Nanobody design against ClpS

A phenylalanine on a loop stands out in this otherwise largely helical site on ClpS, the ATP-dependent Clp protease adapter protein from Bacteroidales. The binder is a 120-residue nanobody, numbered sequentially along its chain. All structures here are model-generated, and every effect on binding is predicted from them rather than measured.

Target sequence: MPQYKEQEGTGSKTRVKDEEPDMYDVVMLNDDFTTMDFVVEVLRTVFFHNQPAAERIMLAIHKKGQSVVGTYTLDIAESKQHKAMQMAQAEGFPLRVKVQPHKG

Starting nanobody: QVQLQESGGGSVQAGGSLRLSCVASGSISSIKDMDWYRQAPGKQRELVAGIINGVIPFYGDFVKGRFTISRDNAKNTVYLQMDSLKPEDTAVYYCAAEVLEDEYGPEVYWGHGTQVTVSS

Modelled complex:
Amino acid sequence: MPQYKEQEGTGSKTRVKDEEPDMYDVVMLNDDFTTMDFVVEVLRTVFFHNQPAAERIMLAIHKKGQSVVGTYTLDIAESKQHKAMQMAQAEGFPLRVKVQPHKG
Amino acid sequence: QVQLQESGGGSVQAGGSLRLSCVASGSISSIKDMDWYRQAPGKQRELVAGIINGVIPFYGDFVKGRFTISRDNAKNTVYLQMDSLKPEDTAVYYCAAEVLEDEYGPEVYWGHGTQVTVSS
């Protein structure tokens, strides 16, 4: 259980921290060998897009050469990158996935 | 809200075994994924294991077949069986649950963590 039930103080010099964590884009790159159906499967199972959204993103990757597939904190973005690339490696696909700072 | 509670950590000698558990409660139907991470002092938190789409286990490269993730859906619990432990496995192990929220995108909830210490 998160222990975040405490009241924040008021009227003192200590401010409630409202910094947002740095966010990172996960970017999936097009290649000539990874199948469209496999890309959709990864988008649905690793990135949790529904079928219509996954198909639109897959087409964007194909047409534009790459697309952002999700935005997360660094540790989660790297986890998602690893999951996607491990799935691709298991199927023999050369899918590349990169993590880069998100520009707000 | 989702709450996660890890248990099963402790101290063991190198070559020993531990089994970690993470029990989820609260709005558990919204959980899309549950993973294990670890963080050693002064290091970045890193993925240890997870289960893709409830079916496909995956592991960080450092695991090299030594750990096994499993899930008991009836108990909303994910397990990490850790065998052949090495001193470099010493870390706080965290359970993480990814929840898909439409308004603010996906959110990740973290457990409190459980310490694993492996002696030479």
């Amino acid at each position: 259980m998160p222990q975040y039930k405490e009241q924040e103080g008021t009227g003192s010099k200590t401010r409630v921290k409202d910094e947002e964590p740095d966010m990172y884009d996960v970017v999936m790159l097009n290649d000539d060998f990874t199948t469209m159906d496999f890309v959709v499967e990864v988008l649905r199972t690793v990135f949790f897009h529904n079928q219509p959204a996954a198909e639109r993103i897959m087409l964007a990757i194909h047409k534009k050469g790459q697309s952002v597939v999700g935005t997360y904190t660094l540790d989660i973005a790297e986890s998602k990158q690893h999951k996607a690339m491990q799935m691709a490696q298991a199927e023999g696909f050369p899918l590349r996935v990169k993590v880069q700072p998100h520009k707000g | 809200q989702v709450q996660l509670q890890e248990s099963g950590g402790g101290s063991v000698q190198a070559g020993g075994s531990l089994r970690l558990s993470c029990v989820a409660s609260g709005s558990i139907s919204s959980i899309k994924d549950m993973d294990w991470y670890r963080q050693a002092p002064g290091k970045q938190r890193e993925l240890v294991a997870g289960i893709i789409n409830g079916v496909i286990p995956f592991y960080g490269d450092f695991v090299k077949g030594r750990f096994t993730i499993s899930r008991d859906n009836a108990k909303n619990t994910v397990y990490l069986q850790m065998d052949s432990l090495k001193p470099e496995d010493t870390a706080v192990y965290y359970c993480a649950a990814e929840v898909l929220e439409d308004e603010y995108g996906p959110e990740v909830y973290w457990g409190h963590g459980t310490q694993v210490t492996v002696s030479s």

That phenylalanine is target F48, and the nanobody initially meets it with K32, D33 and E98. Binder D33 and D35 form salt bridges with target K83, E98 with target K80, and R45 with target D75. Binder Y37, V108 and W110 gather around target I76. Each candidate is made from the incumbent, the best design so far, and compared with it. Substitutions are always in the binder.

The first candidate combines D35->Y in CDR1 with F58->M and Y59->L in CDR2, and it underperforms badly in silico. It has no reliable pose. D35 loses the charge that paired with target K83, F58 loses the ring that lay against target H82, K83 and Q86, and Y59 had only grazed H82 and Q86. The three effects cannot be separated.

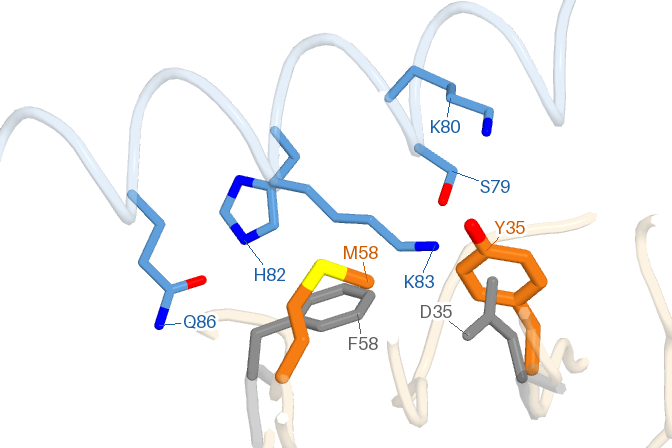
F58->M and D35->Y on the incumbent's pose near target H82, K83 and Q86, with old side chains gray, new ones orange and target residues blue. Each close-up shows one of several predicted models, with close polar atoms joined by dashes; the text goes by what most predictions agree on, which may be fewer bonds.

P106->A in CDR3 is predicted to be harmless, though no gain. The proline only brushes target Y72 and the alanine makes no steady contact, so little seems to be at stake. The pose shifts, and the incumbent stays.

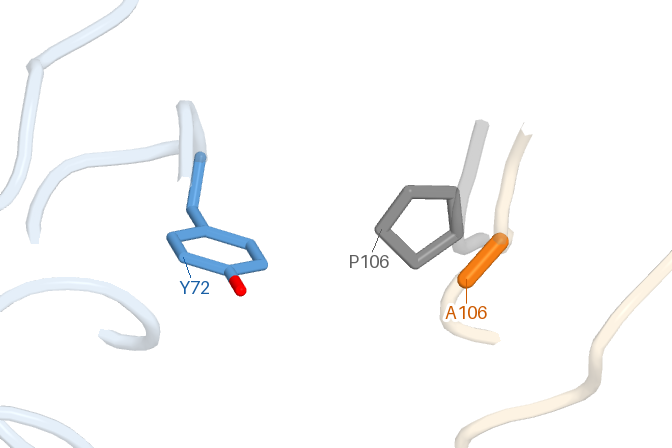
P106->A beside target Y72.

I56->Y in CDR2, with L100->G and E101->Q in CDR3, outperforms the incumbent in silico. The contacts do not explain why: none of the new residues steadily touches the target, and of the old ones only L100 grazed target F48. The pose moves, bringing framework L47 against target K83. All three substitutions are carried forward.

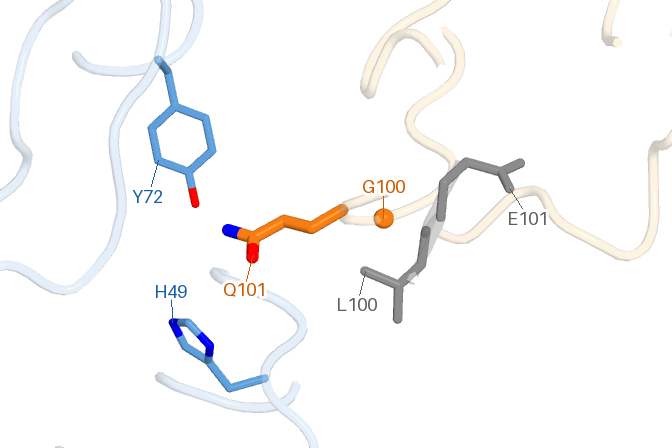
E101->Q and L100->G near target H49 and Y72, with the old binder laid onto the candidate's pose.

Together, N53->L and F58->Y in CDR2 and V108->Y in CDR3 are expected to hurt greatly. The original residues rest on target T45, the H82/K83/Q86 patch and I76, respectively. Each replacement is larger, so crowding may be why no dependable pose emerges.

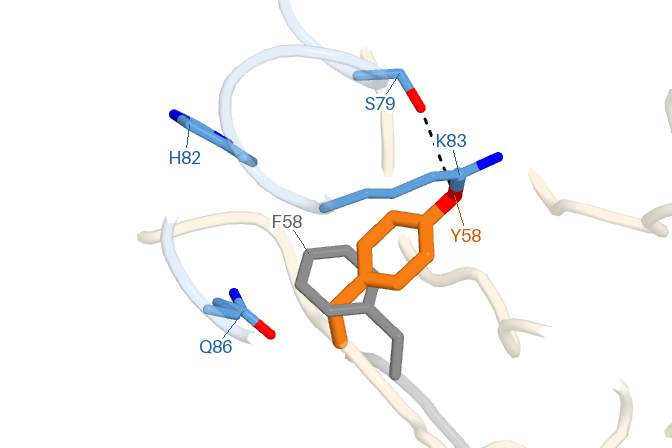
F58->Y beside target S79, H82, K83 and Q86.

The pair I52->K (CDR2) and E98->L (CDR3) is far inferior by the score, and its placement is uncertain. I52 lies against target K83 and M87, where a lysine would bring like charges together. Leucine at 98 cannot keep the salt bridge to target K80. Either could be responsible.

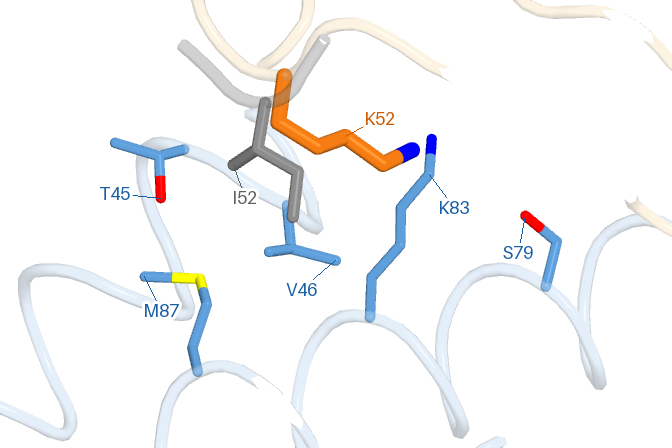
I52->K on the incumbent's pose, near target T45, K83 and M87.

K32->F in CDR1 with I52->S is predicted to be very harmful. A ring at 32 might seem a natural partner for target F48, which the lysine already touches, but the model finds no convincing complex. Serine also offers less nonpolar surface to target K83 and M87, so the ring cannot be judged alone.

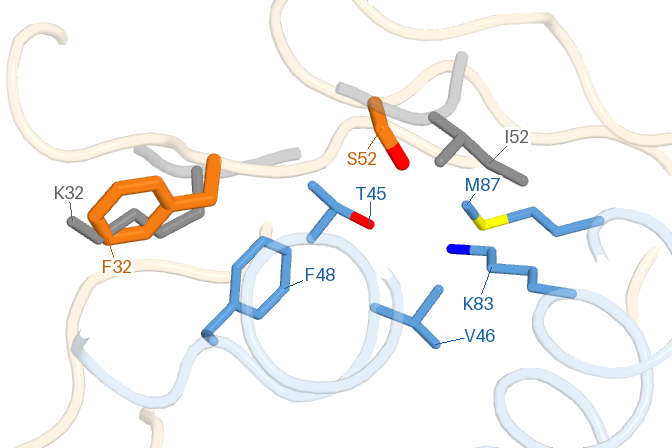
I52->S and K32->F near target F48, K83 and M87.

D33->Y in CDR1 plus V108->T also underperforms by a wide margin, without a settled pose. D33 both touches target F48 and pairs with K83, and tyrosine gives up that charge. Threonine keeps the shape of valine but presents a hydroxyl to the greasy target I76.

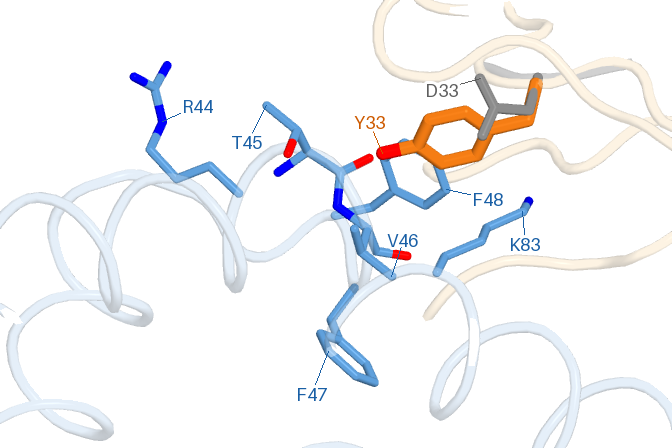
D33->Y on the incumbent's pose, near target T45, F48 and K83.

On its own, D35->M is expected to hurt severely. The aspartate's salt bridge to target K83 is impossible for methionine, and the binder can no longer be placed with confidence. Along with the earlier tyrosine, this suggests that position 35 needs its negative charge.

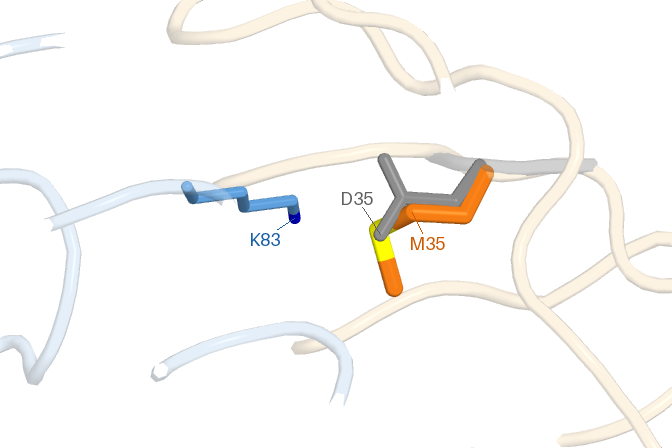
D35->M on the incumbent's pose, beside target K83.

V108->N is far inferior by the score and yields no trustworthy pose. Valine gives target I76 a compact hydrocarbon partner, whereas an amide would give up water there without gaining hydrogen bonds from the isoleucine side chain. A small nonpolar residue appears to suit 108, which also fits the candidates containing threonine and tyrosine.

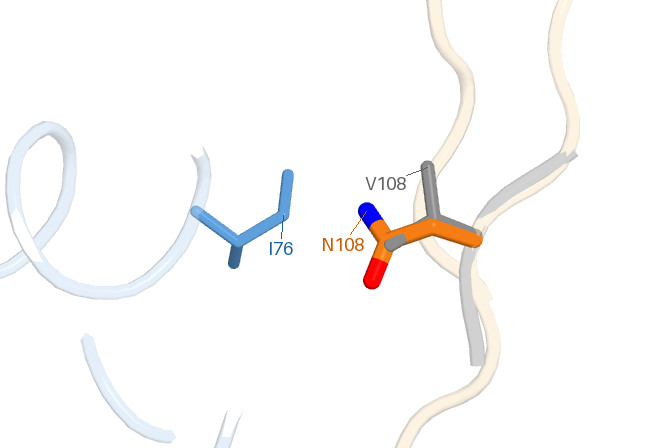
V108->N on the incumbent's pose, beside target I76.

The single substitution N53->Y is predicted to do serious harm. Asparagine sits against target T45, while the tyrosine variant has no well-defined placement. Like the earlier leucine, the ring may be too bulky or too nonpolar for this spot.

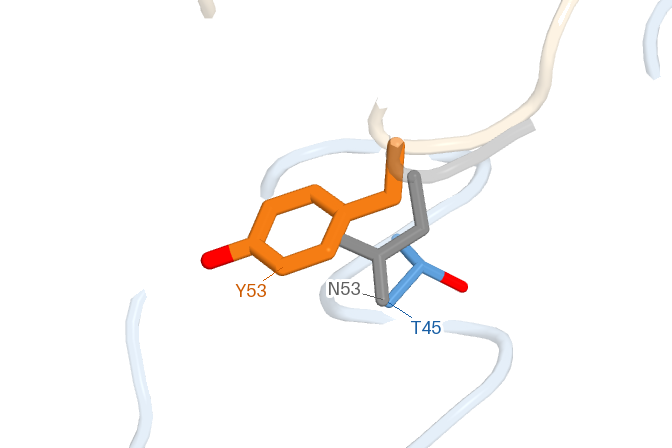
N53->Y on the incumbent's pose, beside target T45.

K32->D with D33->T underperforms in silico. Both original residues touch target F48, and D33 also pairs with K83. Moving the acid one position along and shortening residue 32 apparently fails to replace that arrangement, and the pose is unresolved.

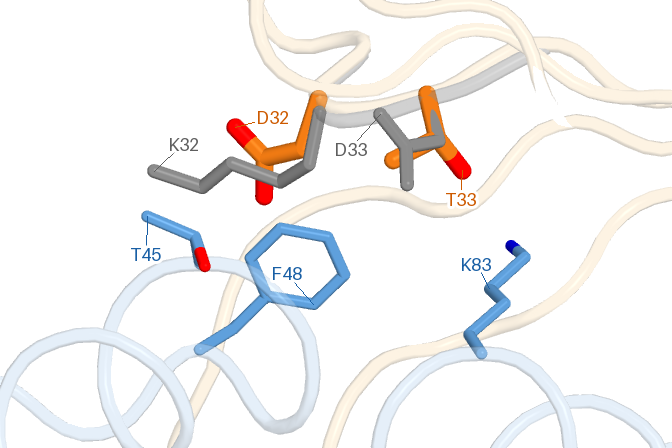
D33->T and K32->D on the incumbent's pose, near target T45, F48 and K83.

I52->Y is expected to hurt a great deal. Isoleucine fits against target K83 and M87, but no credible pose is found with tyrosine, perhaps because the space cannot take a ring.

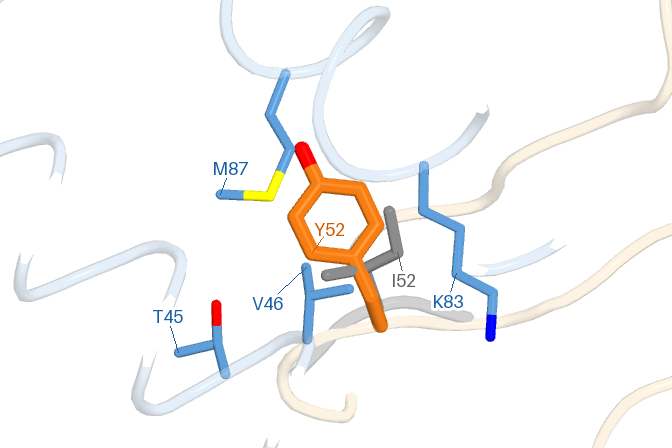
I52->Y on the incumbent's pose, near target V46, K83 and M87.

I52->N comes out level with the incumbent by the score. The amide trades the nonpolar contacts for a hydrogen bond to the backbone of target T45. In the shifted pose, binder F58 moves from target H82 to M87, and binder Y59 and Q101 gain hydrogen bonds to H82 and Y72. Binder Y37 leaves target I76, and N53 leaves T45. Gains and losses seem to cancel, so 52 need not be hydrophobic. The incumbent is retained.

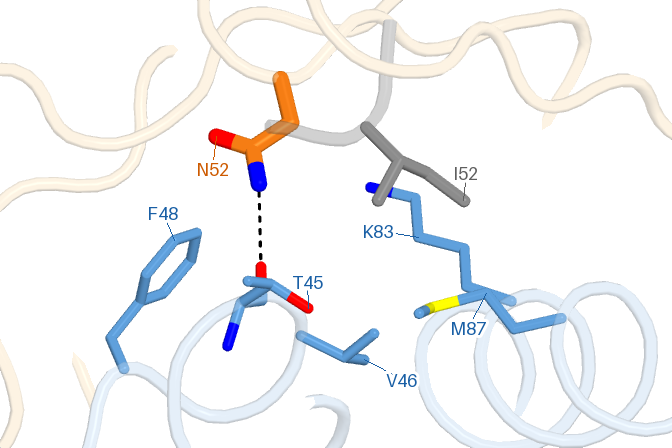
I52->N among target T45, V46, F48, K83 and M87.

A candidate carrying F58->Q, E98->R and the CDR3 substitution E107->V heavily underperforms in silico, with its binding mode undetermined. It removes the ring from target H82, K83 and Q86 and puts a positive charge where E98 paired with target K80. E107 had only skimmed target T71 and Y72, making it the least obvious suspect.

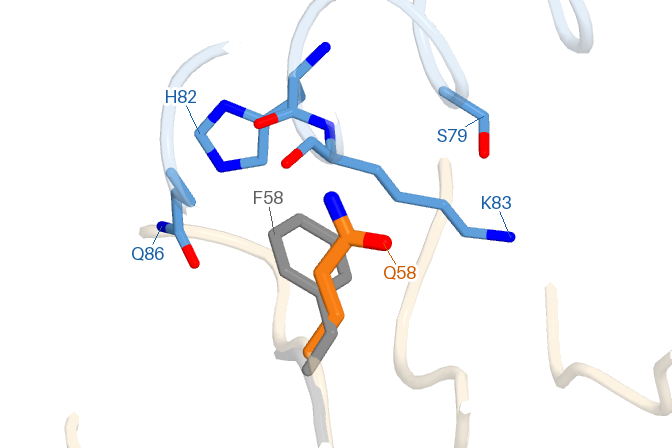
F58->Q on the incumbent's pose, near target H82, K83 and Q86.

I52->L is predicted to be harmful. Leucine keeps target M87 but exchanges K83 for T45 and V46. As the pose adjusts, binder F58 loses target H82, while the backbone of Y59 hydrogen-bonds to it. Since the two side chains are isomers, shape probably matters here more than hydrophobicity.

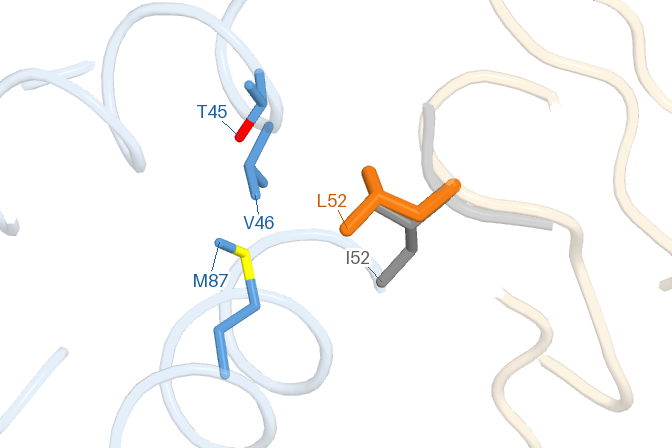
I52->L near target T45, V46 and M87, with the old binder laid onto the candidate's pose.

E98->D is expected to help. The shorter acid keeps both the contact with target F48 and the salt bridge to K80. The binder repositions so that E107 reaches target Y72 and also pairs with K80, although Y37 comes off target I76. A shorter link may seat CDR3 more snugly. This candidate becomes the incumbent.

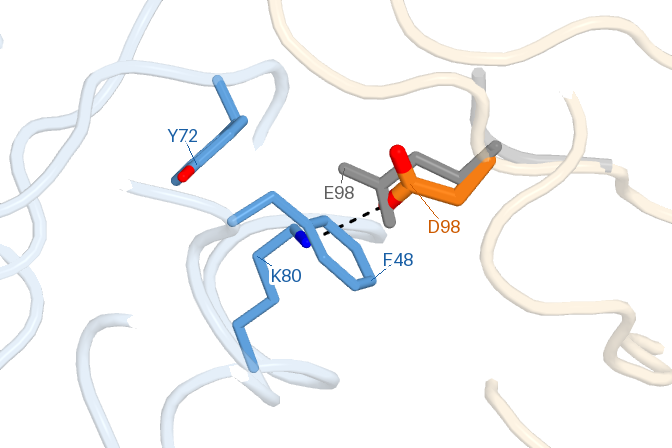
E98->D among target F48, Y72 and K80.

E107->K is superior by the score. It abandons the glutamate's contact with target Y72 and its salt bridge to K80, and the lysine finds no steady partner. Binder P106 settles against Y72 as the pose shifts, but the contacts only partly explain the result. The second acid at K80 seems dispensable, and K107 is kept.

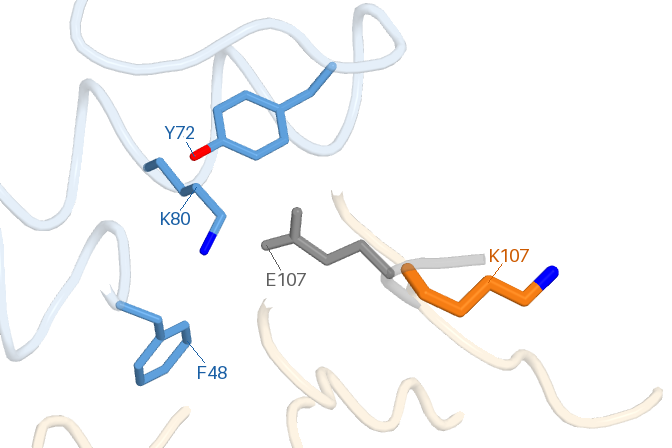
E107->K near target F48, Y72 and K80.

D33->E with P57->L in CDR2 is predicted to be very helpful. In the incumbent, D33 still touches target F48 but no longer pairs with K83, and the longer glutamate does both. L57 just reaches target Q86, where proline had no steady contact. Binder Y56 now hydrogen-bonds to target E41 and lies against T45 and M87, while I52 leaves K83 and M87 and N53 leaves T45. Extra reach at 33 and a freer backbone at 57 could both contribute, and both substitutions are kept.

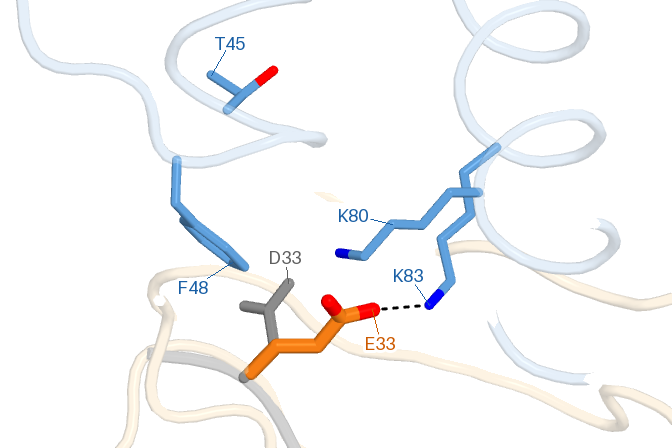
D33->E among target T45, F48, K80 and K83.

This last candidate is the best overall and far outperforms the start in silico, with a confidently modelled interface. It carries D33->E, I56->Y, P57->L, E98->D, L100->G, E101->Q and E107->K.

Final nanobody: QVQLQESGGGSVQAGGSLRLSCVASGSISSIKEMDWYRQAPGKQRELVAGIINGVYLFYGDFVKGRFTISRDNAKNTVYLQMDSLKPEDTAVYYCAADVGQDEYGPKVYWGHGTQVTVSS

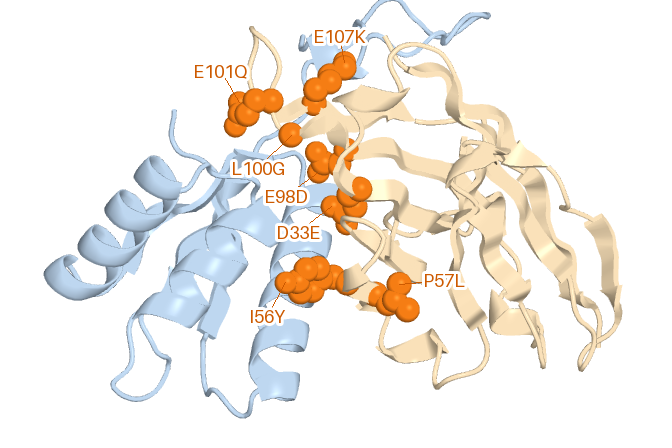
The final complex, with the target pale blue, the binder pale orange and side chains that differ from the start as orange spheres.

The predictions favor a binder that answers the target's two lysines with well-placed acids: E33 and D35 for K83, and the short D98 for K80. Binder K32, E33, I52 and D98 surround target F48, and framework R45 pairs with target D75. Target I76 is best served by a small nonpolar residue at 108, alongside Y37 and W110. In the best model, binder Y56 and F58 cover target M87 with aromatic rings, Y56 also reaching E41 and T45, and F58 reaching K83 and Q86.

The predictions argue against removing the charge at 35, putting an amide at 108, or placing tyrosine at 52 or 53. Position 52 accepts isoleucine or asparagine more readily than leucine. Losing the acid at 33 or 98, or replacing F58, also looks risky, though these changes were only tried in combination. Not every salt bridge needs preserving, since the design is predicted to improve when lysine replaces the acid at 107.